# Substitutions in a minibinder against a phage WhiB-like protein

The binder covers a largely helical surface where exposed leucine, valine, isoleucine and methionine side chains lie among acidic residues and glutamines. This surface belongs to the target, a WhiB-like iron-sulfur binding domain containing protein from an uncultured Caudovirales phage.

Target sequence: MTLRQIERKYIELQEAIRNNDGVQCAELPSVFFPNDEPDPESRQVMVDVAKQICNDCPVKLRCFDYALSAGMHGIWGGTTYEERQKLKASS

The binder has 85 residues and three helices, of which the first two face the target.

Starting sequence: QQEAEKAARSLMKLFKKAISYVKKRKDSRRAARIMRIIFRVVSNRLEKILNDTDDDDERRLIRRRYNAFSRMFRSLMRAFKKKKQ

This is the structural model for those sequences.
Amino acid sequence: MTLRQIERKYIELQEAIRNNDGVQCAELPSVFFPNDEPDPESRQVMVDVAKQICNDCPVKLRCFDYALSAGMHGIWGGTTYEERQKLKASS
Amino acid sequence: QQEAEKAARSLMKLFKKAISYVKKRKDSRRAARIMRIIFRVVSNRLEKILNDTDDDDERRLIRRRYNAFSRMFRSLMRAFKKKKQ
């Protein structure tokens, strides 16, 4: 995957966000970065909350696809970094 | 048993940080929706922690935190309703 192809995915994601008048996750970005949280109970809550927010997100699949291609950390499209790494390893 | 109280304390800290952040947001409808999700998830975890905790003193402390948590949530939701008007 080239940098130009990844940039295209980013642009398409941003356009989709604009067409839906933004995204819910922008209101509390910190829960989407559970690996920054040292407490394991809090980390699991952050994952659960972020996945519920992403479950109803209209750009969920584009968000996931961009993060998978770009190697993003954090929760994107309802998936954790670790989950996306496992998907890459199995392909 | 000290792990249970530590976990409850950590969840309260997470919730307080979320309140502080969402109070600054302009879109009160989205902010309220997020806080309802957090309240539901944290409530479910606190109930599980209480059900798994045998020590009476620890259970009493965790329940006190849960009641404070519920009061904070209700206060926040009233504030969002007032801003919307």

All structures and binding effects here come from computational prediction, not laboratory measurement. Residues belong to the binder unless marked as the target's.

## Design 1: Arg30→Ala + Ala79→Lys

The Arg30→Ala + Ala79→Lys variant is predicted to engage the target far less strongly than the starting design, which remains the running best. Arg30, in helix 2, hydrogen-bonds to the backbone of target Asp21 and lies against target Gln24 and Glu27, whereas Ala79 has no lasting contact. The variant cannot be placed reliably, and losing the arginine is the likelier cause.

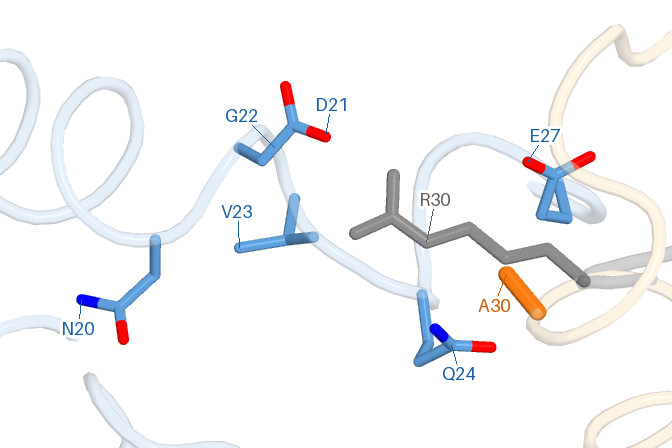
Arg30→Ala near target Asp21, Gln24 and Glu27, with the old side chain gray, the new one orange and target residues blue. The close-ups each come from a single predicted structure, whose polar contacts are dashed; the text follows the consensus of the predictions, so the two can differ.

## Design 2: Ser10→Arg + Val22→Leu

Ser10→Arg + Val22→Leu seems inconsequential for predicted binding and is not kept. In helix 1, Arg10 trades serine's hydrogen bonds to target Asp39 and Ser42 for a salt bridge with that aspartate. Leu22 rests against target Glu27 and Leu28, which valine only grazes. Gains and losses may cancel.

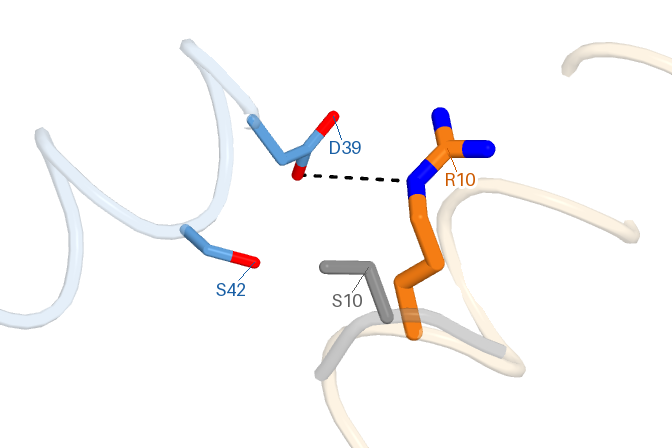
Ser10→Arg beside target Asp39 and Ser42.

## Design 3: Val22→Leu + Leu76→Thr

The Val22→Leu + Leu76→Thr variant's affinity is estimated to be higher, making it the running best. Leu22 again reaches target Glu27 and Leu28, while position 76, in helix 3, stays outside the interface. The longer side chain plausibly improves packing, but it also appears in the neutral design 2, so credit cannot go to Leu22 alone.

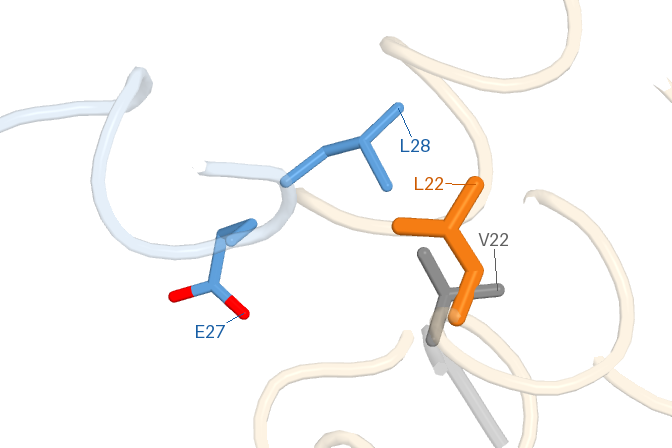
Val22→Leu beside target Glu27 and Leu28.

## Design 4: Leu11→Val + Ala18→Gly + Arg25→Pro

Should these three substitutions be made, recognition is expected to deteriorate sharply. Val11 keeps leucine's contact with target Val45 but not with target Glu41, and loop residue Pro25 loses arginine's salt bridge to target Glu27. Gly18, like alanine, only skims target Leu28, though its flexibility may loosen helix 1.

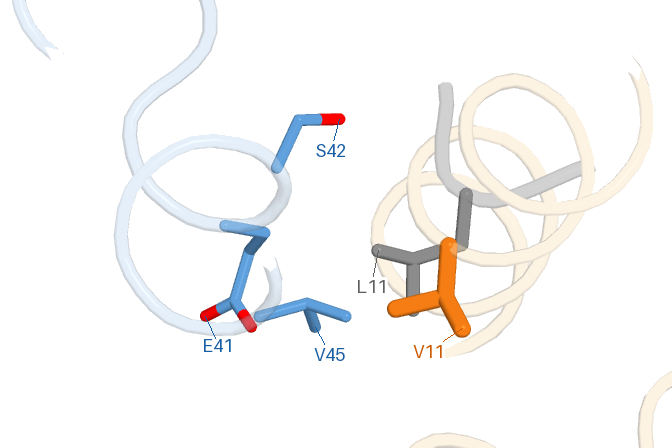
Leu11→Val near target Glu41, Ser42 and Val45.

## Design 5: Ser10→Arg + Asp27→Asn + Tyr66→Gln

This variant is modelled to engage the target more strongly, and all three substitutions join the running best. Arg10 pairs with target Asp39, Asn27 removes a negative charge near target Glu27, and position 66 remains outside the interface. Phe15 also settles onto target Val45 and Val49. A better charge match to this acidic surface is a reasonable explanation, although no substitution is tested alone.

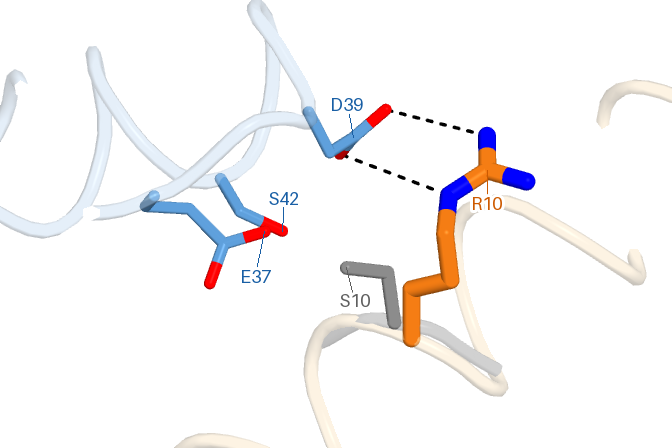
Ser10→Arg near target Glu37, Asp39 and Ser42.

## Design 6: Arg10→Gln + Phe15→Val + Arg33→Thr

Placed in the running best, these substitutions appear to make little difference to computed binding and are not kept. Gln10 touches target Asp39 without a salt bridge, Val15 loses target Val45 and Val49, and Thr33 gives up the hydrogen bond to target Gln24. New contacts from Leu11 and Leu14 may compensate.

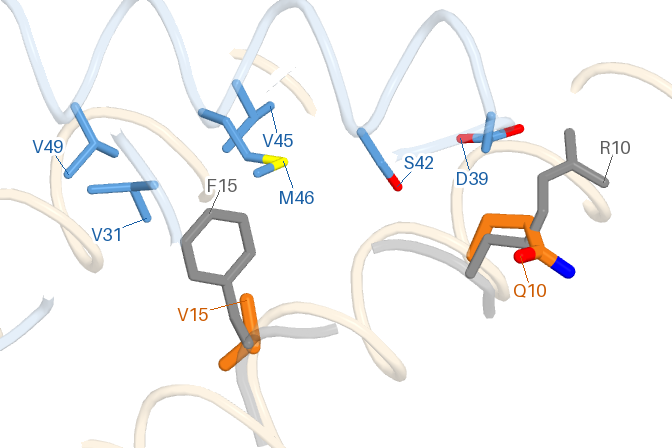
Arg10→Gln + Phe15→Val near target Asp39, Val45 and Val49.

## Design 7: Arg25→Gly + Arg30→Ala + Arg45→Ala

This variant's estimated affinity is lower than that of the running best. Gly25 loses the salt bridge to target Glu27, Ala30 retains only packing against target Gln24, and Ala45 scarcely reaches target Val45. Removing so much positive charge probably weakens attraction to the acidic target. The contacts do not explain why the setback is milder than in design 1.

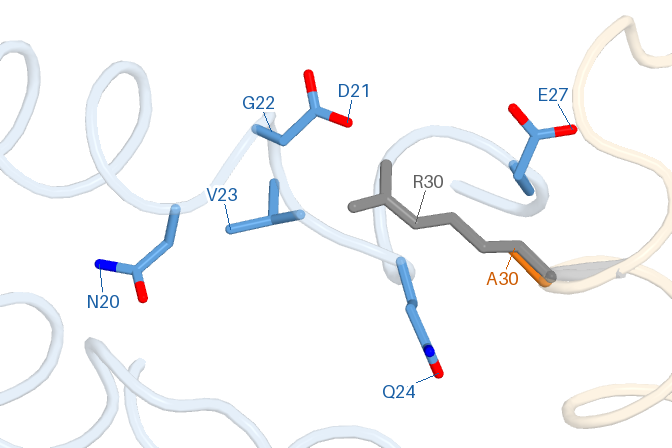
Arg30→Ala near target Asp21, Gln24 and Glu27.

## Design 8: Ile34→Ala + Ile37→Asp

With Ile34→Ala + Ile37→Asp, predicted recognition deteriorates severely, and no dependable binding arrangement emerges. In the running best, Ile34 nestles among target Gln24, Glu27, Leu28 and Ile53, while Ile37, a helical turn away, covers target Val49, Gln52 and Ile53. Alanine presumably leaves a gap, and aspartate would be costly to bury against nonpolar side chains.

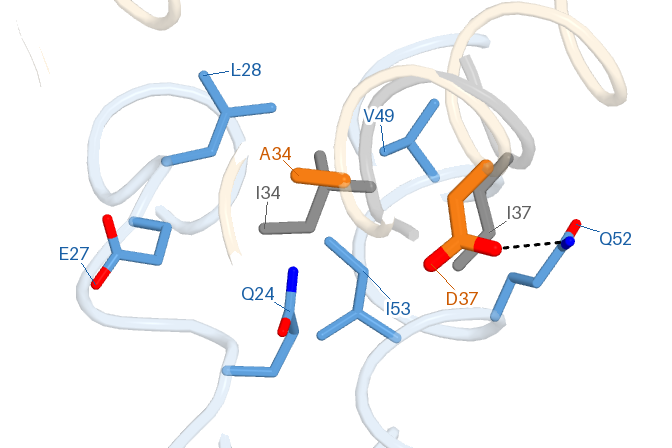
Ile34→Ala + Ile37→Asp near target Leu28, Val49 and Ile53.

## Design 9: Arg10→Thr + Arg25→Glu + Ile49→Leu

This variant is predicted to engage the target far less strongly than the running best, and its placement is uncertain. The arginines that pair with target Asp39 and Glu27 are both gone, while the replaced Ile49 only brushes target Glu41. Because design 6 tolerates losing Arg10, repulsion between Glu25 and target Glu27 is the stronger suspect.

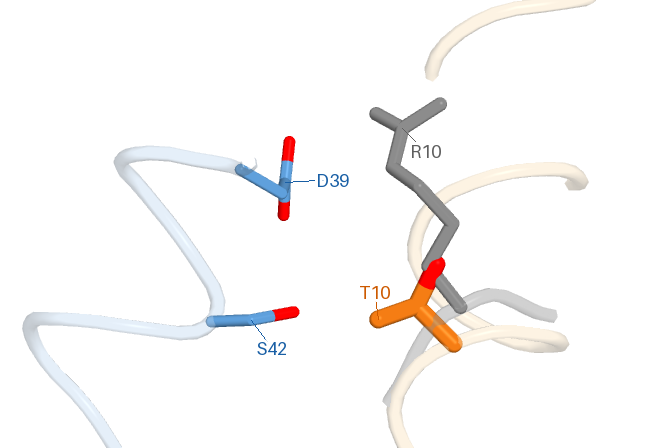
Arg10→Thr near target Asp39 and Ser42, with the variant laid onto the earlier design's pose.

## Design 10: Arg10→Tyr + Val41→Lys

Arg10→Tyr + Val41→Lys seems unfavorable to modelled binding. Tyr10 contacts target Asp39 but cannot form a salt bridge. Lys41 keeps valine's contact with target Val49 and reaches target Asp48 without pairing charges. Phe15 and Ile37 both lose hydrophobic contacts, suggesting that the long, charged lysine disturbs its neighbors.

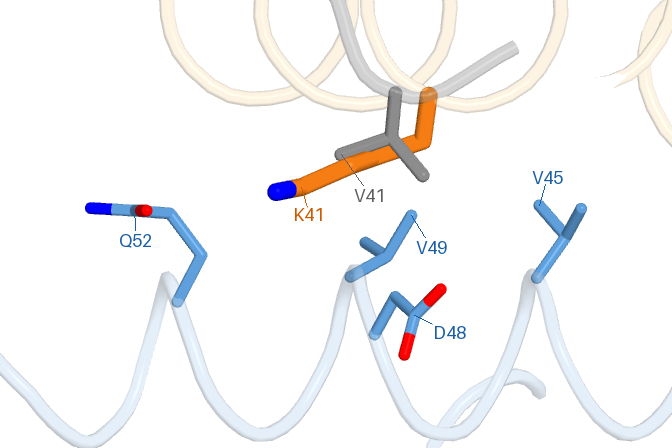
Val41→Lys near target Val45, Asp48 and Val49.

## Design 11: Ala7→Ile + Val41→Ala

The affinity of the Ala7→Ile + Val41→Ala variant is estimated to fall below that of the running best. Ile7 gains contact with target Glu41, but Ala41 hardly reaches target Val49, and Phe15 and Ile37 lose the same contacts as in design 10. Together, these designs suggest that position 41 suits a medium-sized nonpolar side chain.

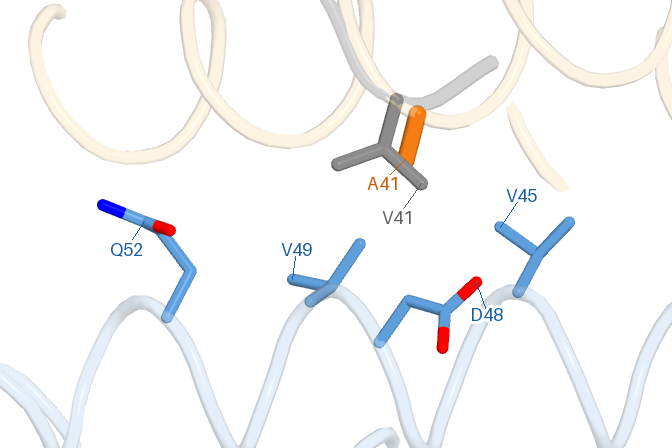
Val41→Ala near target Val45 and Val49.

## Design 12: Ala18→Met + Ile34→Asn

Should Ala18→Met + Ile34→Asn be made, recognition is predicted to worsen greatly. Met18 touches target Leu28, as alanine does. Asn34 hydrogen-bonds to target Gln24 but abandons target Glu27, Leu28 and Ile53. The new polar bonds apparently cannot replace hydrophobic packing, though methionine's bulk may also contribute.

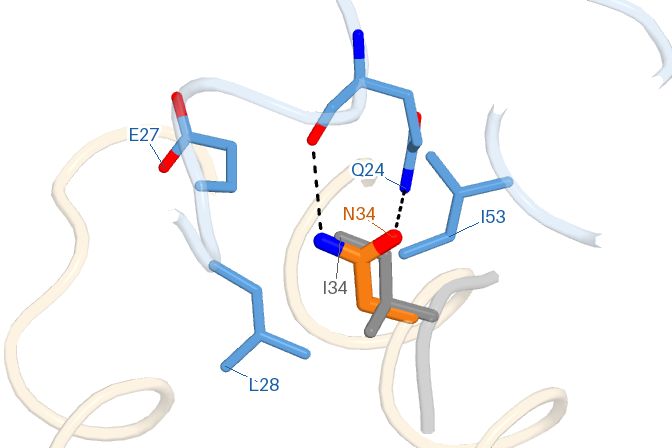
Ile34→Asn among target Gln24, Glu27, Leu28 and Ile53.

## Design 13: Leu11→Gln + Leu22→Val + Arg33→Lys

This variant is computed to engage the target much more weakly than the running best. Gln11 puts a polar side chain against target Val45, Val22 loses target Glu27, and Lys33 exchanges a hydrogen bond to target Gln24 for a salt bridge with target Asp56. Poorer packing by helix 1 may matter, but these modest shifts do not fully explain so large a decline.

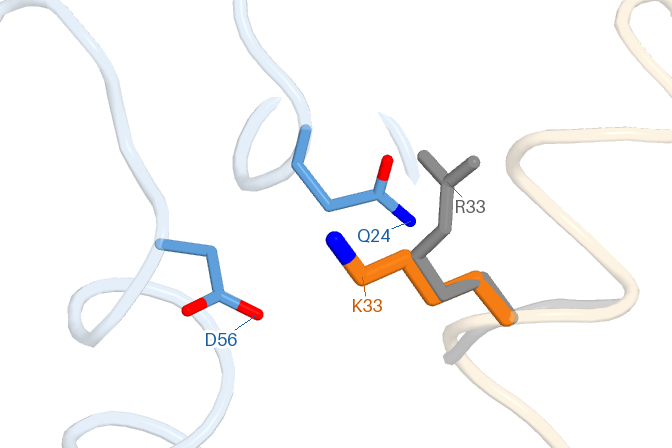
Arg33→Lys near target Gln24 and Asp56.

## Design 14: Ala7→His + Ile34→Gln + Arg40→Thr

These substitutions appear highly unfavorable to predicted binding. His7 gains contact with target Glu41, but Gln34 retains only target Ile53, and Thr40 loses arginine's hydrogen bond to target Gln52. Ala18, Tyr21 and Leu22 also lose contacts, consistent with Ile34 helping to seat both helices.

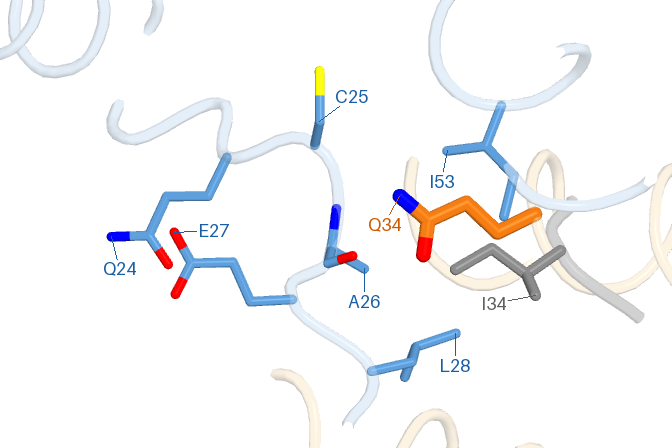
Ile34→Gln near target Gln24, Glu27, Leu28 and Ile53.

## Design 15: Leu11→Gln + Tyr21→Trp

The Leu11→Gln + Tyr21→Trp variant's estimated affinity is far below that of the running best. Trp21 keeps tyrosine's contacts with target Leu28 and Pro29 but replaces packing against target Glu27 with a hydrogen bond to its backbone. Gln11 merely grazes target Val45. Design 13 shares this glutamine, which hints that position 11 should stay hydrophobic.

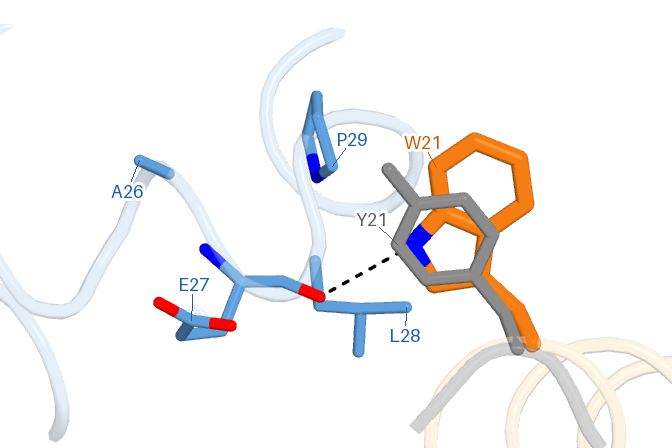
Tyr21→Trp beside target Glu27, Leu28 and Pro29.

## Design 16: Arg25→Tyr + Arg30→Tyr

With Arg25→Tyr + Arg30→Tyr, recognition is expected to deteriorate greatly. Both tyrosines touch target Glu27, but position 25 loses its salt bridge and position 30 its hydrogen bonds to target Asp21 and Gln24. Aromatic bulk seems a poor replacement for arginine's charge and hydrogen bonding here.

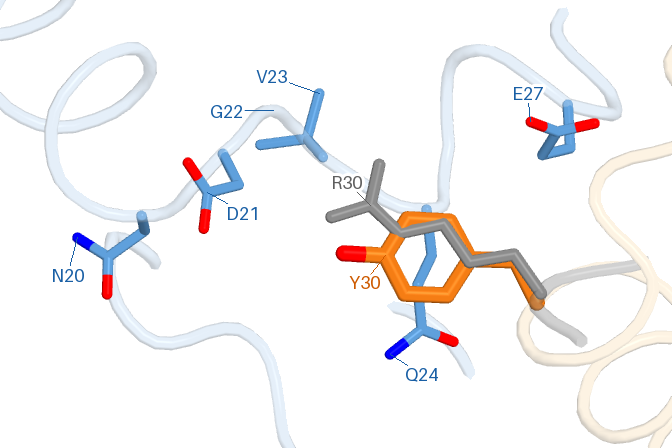
Arg30→Tyr near target Asp21, Val23, Gln24 and Glu27.

## The final design

The overall best is design 5, carrying Ser10→Arg + Val22→Leu + Asp27→Asn + Tyr66→Gln + Leu76→Thr. It is predicted to bind far better than the starting design, with a confidently modelled interface.

Final sequence: QQEAEKAARRLMKLFKKAISYLKKRKNSRRAARIMRIIFRVVSNRLEKILNDTDDDDERRLIRRRQNAFSRMFRSTMRAFKKKKQ

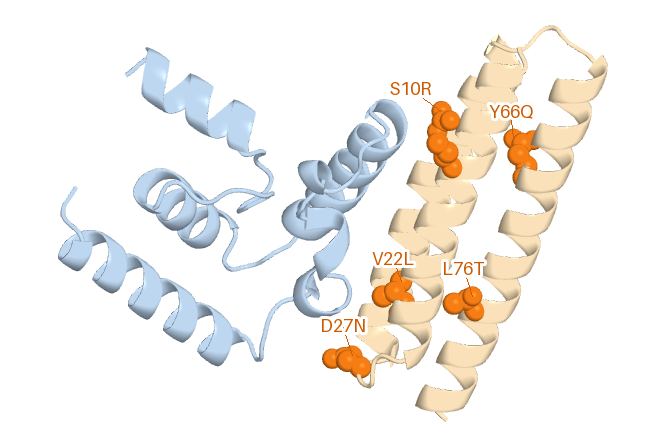
The final complex, with the target pale blue, the binder pale orange and side chains that differ from the start as orange spheres.

## What this target wants from a binder

Because substitutions come in groups, preferences at single positions are inferences. The predictions favor a hydrophobic center: Ile34 against target Leu28 and Ile53, Ile37 and Val41 over target Val49, Leu11 on target Val45, and Tyr21 and Leu22 around target Leu28.

Around that center, they favor Arg25 pairing with target Glu27, Arg30 reaching the backbone of target Asp21, and a neutral residue at position 27. Positions 10, 15 and 33 appear more tolerant. The predictions argue against shrinking the central side chains or making them polar, stripping away Arg25 and Arg30, and placing negative charge near target Glu27.